Reading the interface between a minibinder and a bacterial cupin

The surface this binder covers is made mostly of loops, with a little helix and strand alongside, and it mixes aromatic and aliphatic side chains with positive charges. It belongs to a bacterial cupin type-2 domain-containing protein, and the binder is a minibinder of 73 residues. Every structure and outcome here is a model's prediction, and none comes from an experiment.

The target sequence is: MSESQLDVVKGRNFSGAQVGALADLHRYQFFHPLGKGRGFPGKLFLKEALGMNGMEVSLNKLPAGQGVPFYHQHKLHEELYIFLQGRGQFQVDDQVIDVHEGTVIRVAPDGVRTWRNHSQEDLYYIVIQAMAGSMEATAIDDGMVCPEKVSWPA

The starting binder sequence is: MIKLKLTADETIDLFIDIFDNKLDVEEVTIRSSDGDVLTFDKENGFTQNAIIAVFMFLEKNPGDVKFDVEVKQ

The binder's first helix lies along target Leu34, Lys36 and Arg38, with binder Asp13 and Asp20 forming salt bridges to the lysine and arginine. Its second helix reaches target Phe30, His32, Leu34 and Phe40, as well as Val68 and Phe70. A binder strand and loop meet the target loop around Gln66, Gly67 and Pro69. Each mutant is made from the template, meaning the best design so far, and is compared with it.

What is the binding verdict on D20P with I51L? The prediction is no real change. Proline at binder position 20 gives up the salt bridge to target Arg38, while Leu51 rests against target Phe40 as isoleucine did. Other contacts shift both ways: binder Phe19 leaves target Arg38 and Phe40, and binder Gln48 settles against that same phenylalanine. The salt bridge may be dispensable, or its loss may be offset. The starting design remains the template.

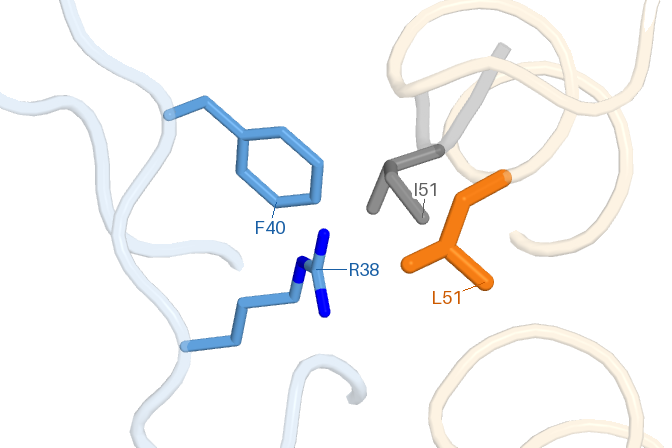
The I51L mutation, with the old side chain in gray, the new one in orange, and target Arg38 and Phe40 in blue. These views use one predicted model apiece and draw its polar contacts as dashes; the text goes by what most predictions agree on, which may be fewer bonds.

Does D20E with E59M weaken or strengthen binding? Neither; predicted binding is steady. Binder Glu20 keeps the negative charge and the salt bridge to target Arg38. Binder Met59 trades a hydrogen bond to target His32 for nonpolar contact with target Leu34, plausibly an even exchange. Neither mutation is kept.

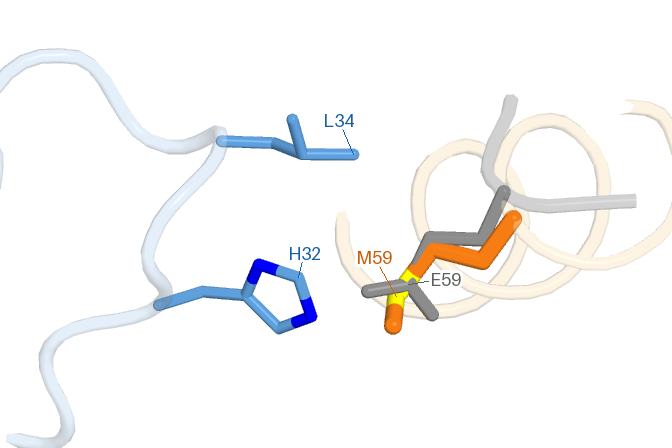
The E59M mutation beside target His32 and Leu34.

Can you tell whether binding gets worse or better with N49Q? Most likely neither, according to the model. Glutamine offers the same amide on a longer side chain and touches target Val68 just as asparagine does. Binder Leu58 and Glu59 gain contact with target Leu34 and His32, respectively, without evident benefit, and the template stands.

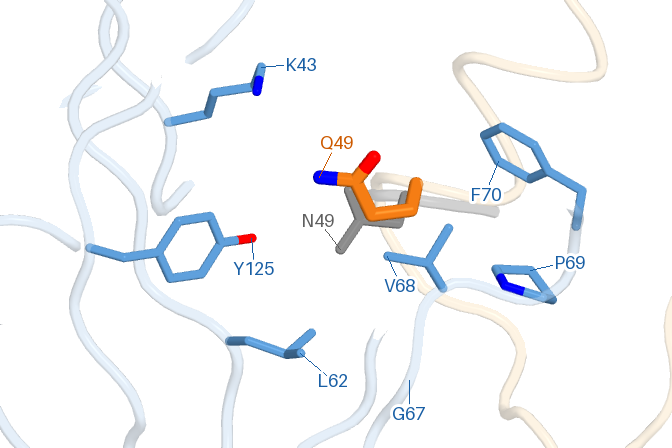
The N49Q mutation among target residues including Gly67, Val68, Pro69 and Phe70.

Does Q48M with L58F strengthen the binder's hold? No, computed binding stays roughly where it was. Binder Met48 lies against target Phe40, Pro41 and Lys43, which glutamine only grazed, while binder Phe58 hardly reaches target Leu34, like the leucine before it. Meanwhile binder Asn44 loses its backbone hydrogen bond to target Gly67 and its contact with Pro69, so gains and losses may cancel. Both mutations are set aside.

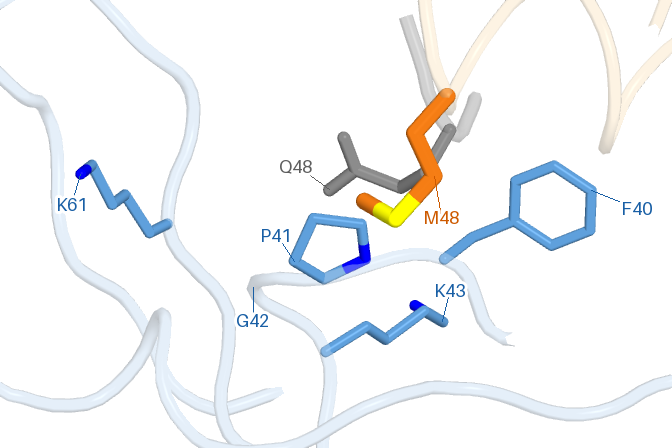
The Q48M mutation near target Phe40, Pro41 and Lys43.

Would swapping the template for the T47N mutant improve the design? Yes, it is a predicted improvement. In the binder's loop, Thr47 simply leans on target Gln66. Asparagine makes hydrogen bonds to Gln66 and to the backbone of target Gly67. Loops often leave backbone groups free to pair, and the amide seems to have the right reach for this one. T47N enters the template.

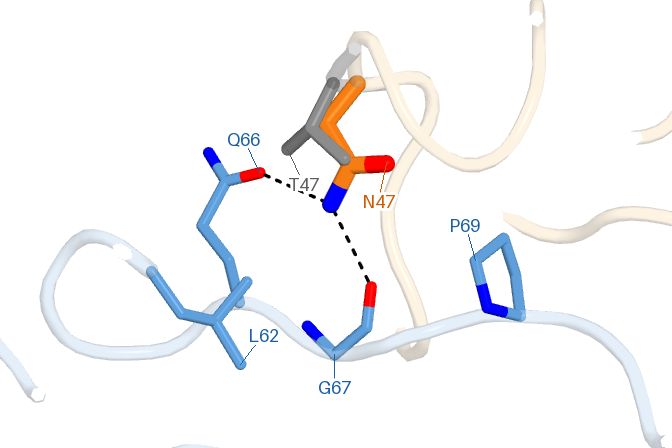
The T47N mutation with target Leu62, Gln66, Gly67 and Pro69.

What is the verdict on T39V? No real change in binding is expected. Position 39, on the binder's third strand, only brushes target Pro69 with either residue. Replacing a hydroxyl with a methyl group probably matters little at the fringe of the interface, and Thr39 stays.

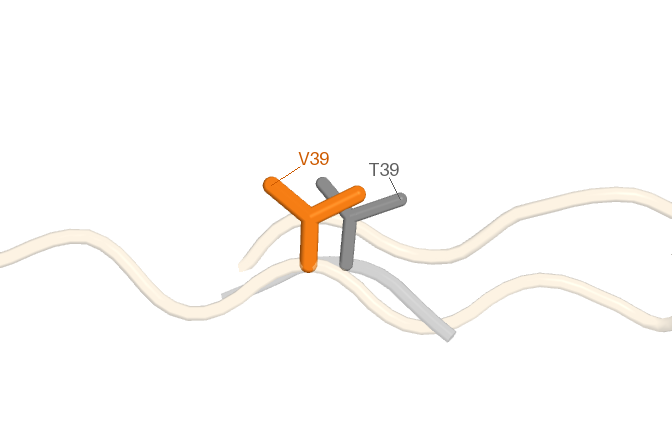
The T39V mutation, with no target residue near enough to draw.

Does F40L with L58I weaken or strengthen binding? The pair strengthens it in the prediction. On the binder's third strand, Leu40 keeps the contact with target Pro69 using a smaller side chain than phenylalanine. On the second helix, Ile58 meets target Leu34, which leucine scarcely reached. That added nonpolar contact is a tempting explanation, but neither mutation is tested alone, so the credit belongs to the pair. Both join the template.

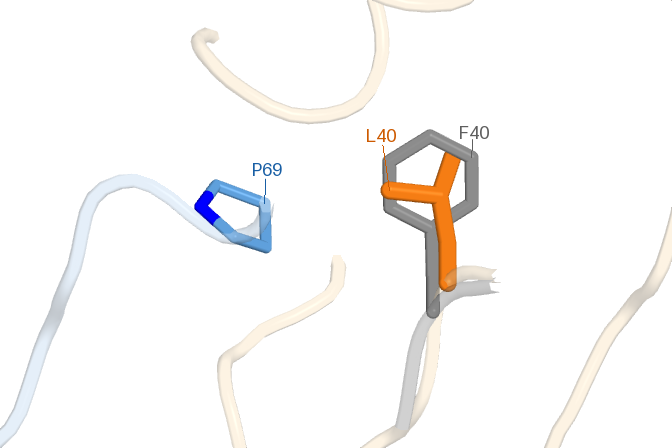
The binder's F40L mutation next to target Pro69.

Does binding get worse or better with F55L? Most likely neither, as modelled. Leucine in the binder's second helix touches the same target residues as phenylalanine: His32, Leu34, Gly35 and Phe40. The first helix loses some contact with target Leu34 and Phe40, while binder Gln48 gains contact with the latter. A smaller hydrophobic side chain apparently serves this patch adequately, but the template keeps Phe55.

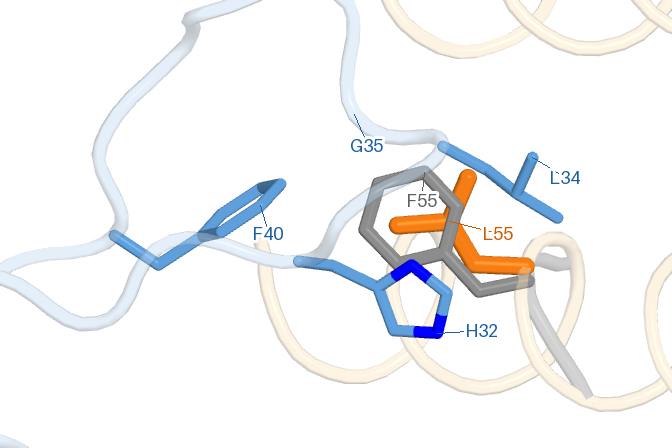
The F55L mutation facing target His32, Leu34, Gly35 and Phe40.

Does N47L strengthen how the binder holds on? No, predicted binding gets far weaker. Leucine is close to asparagine in size and finds contact with target Pro63 and Gln66, but its side chain cannot make the hydrogen bond to the backbone of target Gly67. Binder Gln48 also shifts its hydrogen bond from the backbone of target Pro41 to that of Lys61, and a backbone bond gained between binder Asn44 and target Gly67 does not rescue the design. Read alongside T47N, this suggests that position 47 needs a well-placed polar group. Asn47 stays.

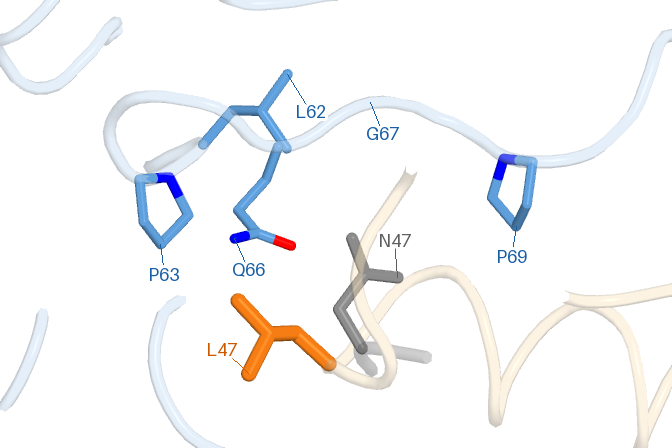
The N47L mutation near target Pro63, Gln66 and Gly67.

Would the A53W mutant improve on the template? No, it is a predicted setback. Binder Ala53 sits against target Phe70, and tryptophan touches both that ring and target Pro69. Yet binder Met56 loses its contact with Phe70, and binder Asn44 its contact with Pro69. The bulky side chain appears to gain its place at its neighbors' expense, and it is not kept.

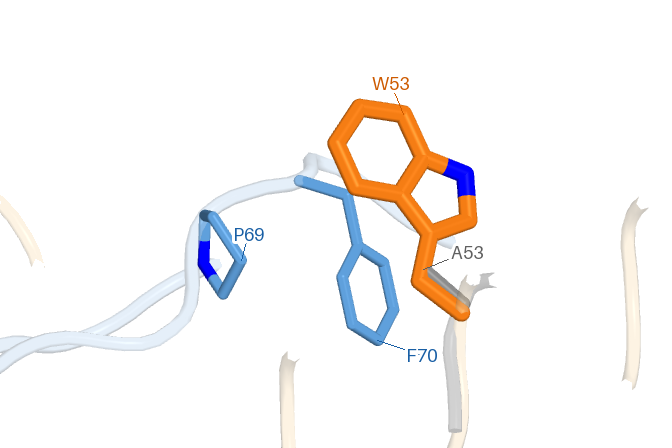
The A53W mutation beside target Pro69 and Phe70.

What is the binding verdict on F55Q? It is unfavorable, with weaker binding predicted. Binder Gln55 still touches target His32 and Leu34 and adds a hydrogen bond to the histidine, but it no longer reaches target Gly35 or Phe40. Binder Glu59 also loses its own hydrogen bond to that histidine. Since leucine is tolerated here, the likely problem is the loss of nonpolar coverage across the patch. The template is unchanged.

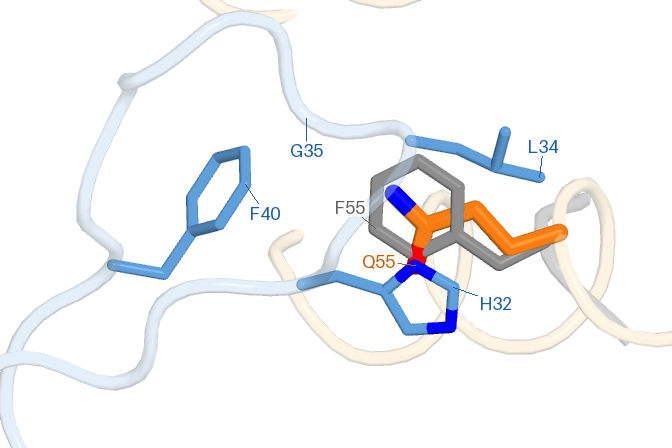
The F55Q mutation with target His32, Leu34, Gly35 and Phe40.

Does A53E weaken or strengthen binding? The model says it weakens it. Glutamate touches target Phe70 as alanine does, but binder Met56 again loses contact with that ring. Two chemically different replacements now share this effect, which points toward crowding, and a charge beside a nonpolar ring may add to the cost. The mutation is dropped.

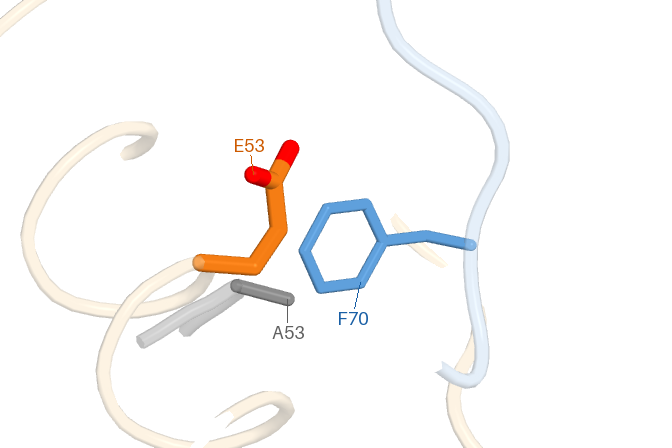
The A53E mutation next to target Phe70.

Can you tell whether I12S makes binding worse or better? Most likely neither, by the prediction. In the binder's first helix, serine replaces a nonpolar contact with target Leu34 by a hydrogen bond to that residue's backbone. Elsewhere, binder Ile52 gains contact with target Lys43, while binder Asp9 and Gln48 lose hydrogen bonds to the target. The changes seem to balance, and Ile12 remains.

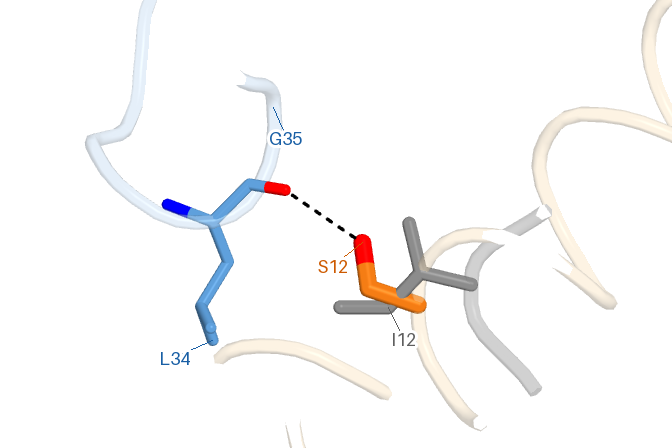
The I12S mutation beside target Leu34 and Gly35.

Does T39I strengthen the binder's hold? No, modelled binding stays about where it was. Isoleucine is larger than the valine tried earlier, yet it too only skims target Pro69. Binder position 39 seems too peripheral for these changes to count, so the template keeps threonine.

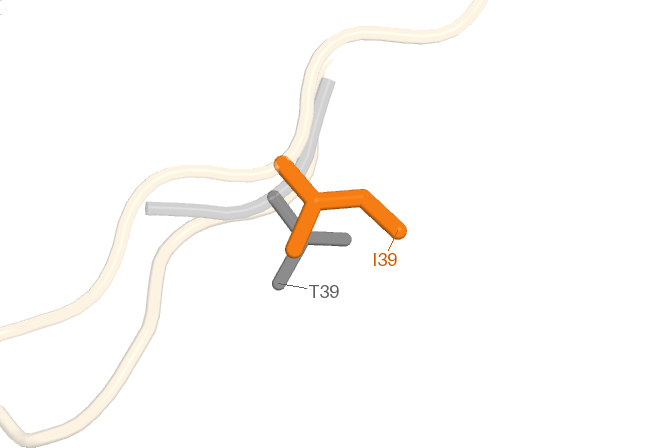
The T39I mutation, with no target residue close enough to be shown.

Would swapping the template for the A53G mutant improve the design? Yes, the model ranks it as an improvement. Glycine removes alanine's methyl group and leaves only a faint contact with target Phe70. No new contact appears, so the contacts alone do not explain the gain. Glycine usually costs a helix some stability, but with tryptophan and glutamate both faring worse, a reasonable inference is that the target ring needs room here. A53G is carried forward.

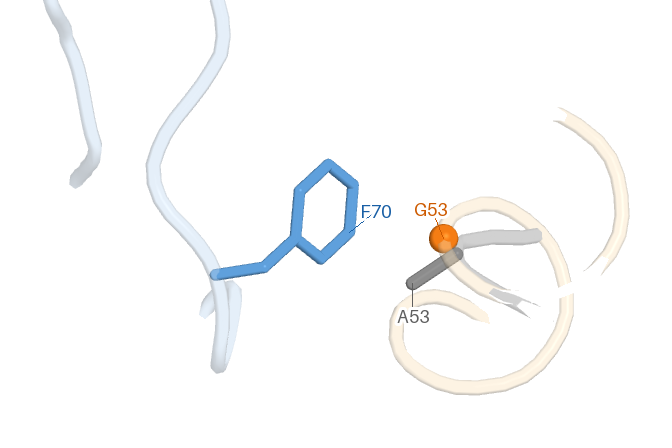
The A53G mutation facing target Phe70.

What is the verdict on F55Y? It is favorable, with stronger binding predicted. Tyrosine keeps an aromatic ring against target His32, Leu34, Gly35 and Phe40, preserving the coverage that glutamine lost. Its hydroxyl shows no hydrogen bond to the target. Other changes are mixed: binder Gln48 gains contact with target Phe40 as binder Ile16 loses it, and binder Asn47 loses its hydrogen bond to target Gln66. These contacts leave the advantage over phenylalanine unexplained. Tyr55 joins the template.

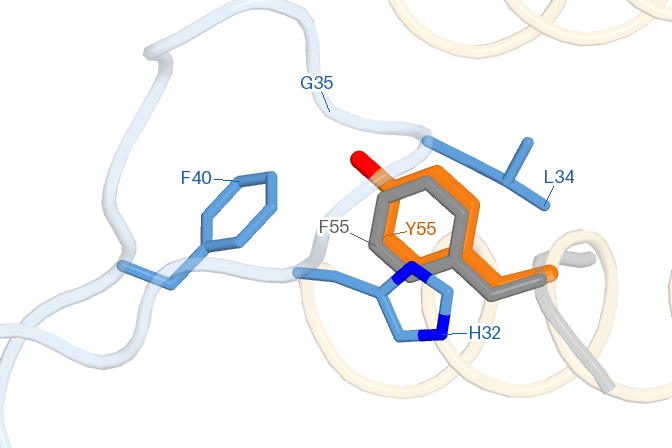
The F55Y mutation against target His32, Leu34, Gly35 and Phe40.

Does F19Y with E59V weaken or strengthen binding? Neither; the prediction holds steady. Binder Tyr19 keeps contact with target Phe40 but leaves Arg38, and binder Val59 gives up the hydrogen bond to target His32, which it hardly reaches. Binder Ile16 and Gln48 regain contact with target Phe40 and Phe30, respectively, which may compensate. Neither mutation is kept.

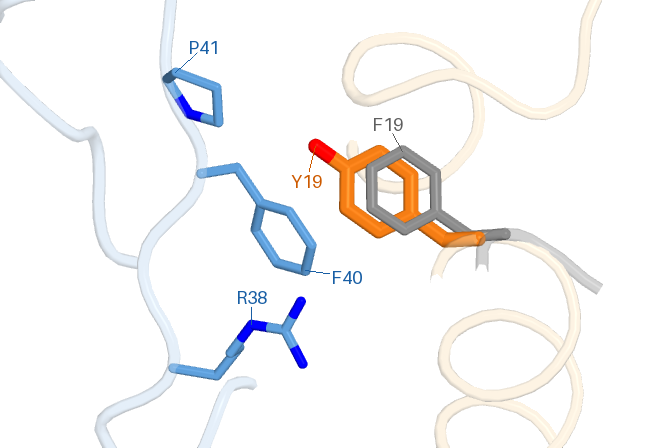
The F19Y mutation near target Arg38, Phe40 and Pro41.

The best design of the series therefore carries F40L, T47N, A53G, F55Y and L58I. Its predicted binding ranks far above that of the starting design, and its interface is modelled with confidence.

Its sequence is: MIKLKLTADETIDLFIDIFDNKLDVEEVTIRSSDGDVLTLDKENGFNQNAIIGVYMFIEKNPGDVKFDVEVKQ

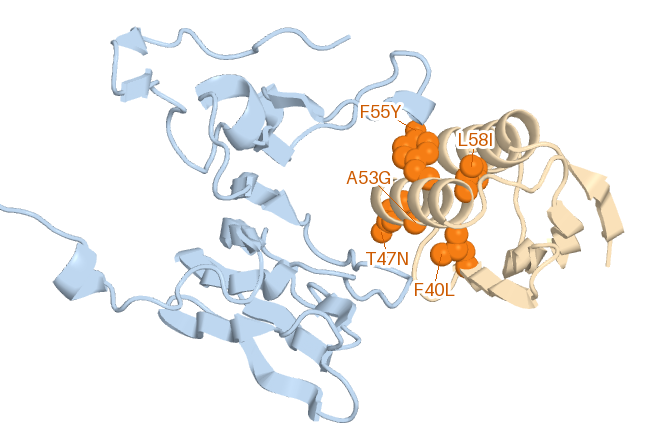
The whole final complex, with the target in pale blue, the binder in pale orange, and the side chains that differ from the start as orange spheres.

So what does this target want from a binder? At binder position 47, the predictions favor asparagine, whose amide can hydrogen bond to the backbone of target Gly67. At binder position 55, they favor a largely nonpolar side chain spanning target His32, Leu34, Gly35 and Phe40, with tyrosine ahead of phenylalanine and leucine. At binder position 53, opposite target Phe70, they favor the smallest residue, glycine. Binder Leu40 and Ile58, against target Pro69 and Leu34, are favored as a pair.

Around these positions, the final model retains salt bridges from binder Asp13 and Asp20 to target Lys36 and Arg38, and nonpolar contacts from binder Ile51, Ile52 and Met56 to target Phe40, Phe30 and Phe70. The mutations tried at binder positions 12, 19, 20, 39, 48, 49, 51 and 59, many of them in pairs, leave predicted binding about level. What the predictions advise against is leucine in place of the amide at 47, a bulky or charged side chain at 53, and a polar replacement such as glutamine that uncovers part of the patch beneath 55.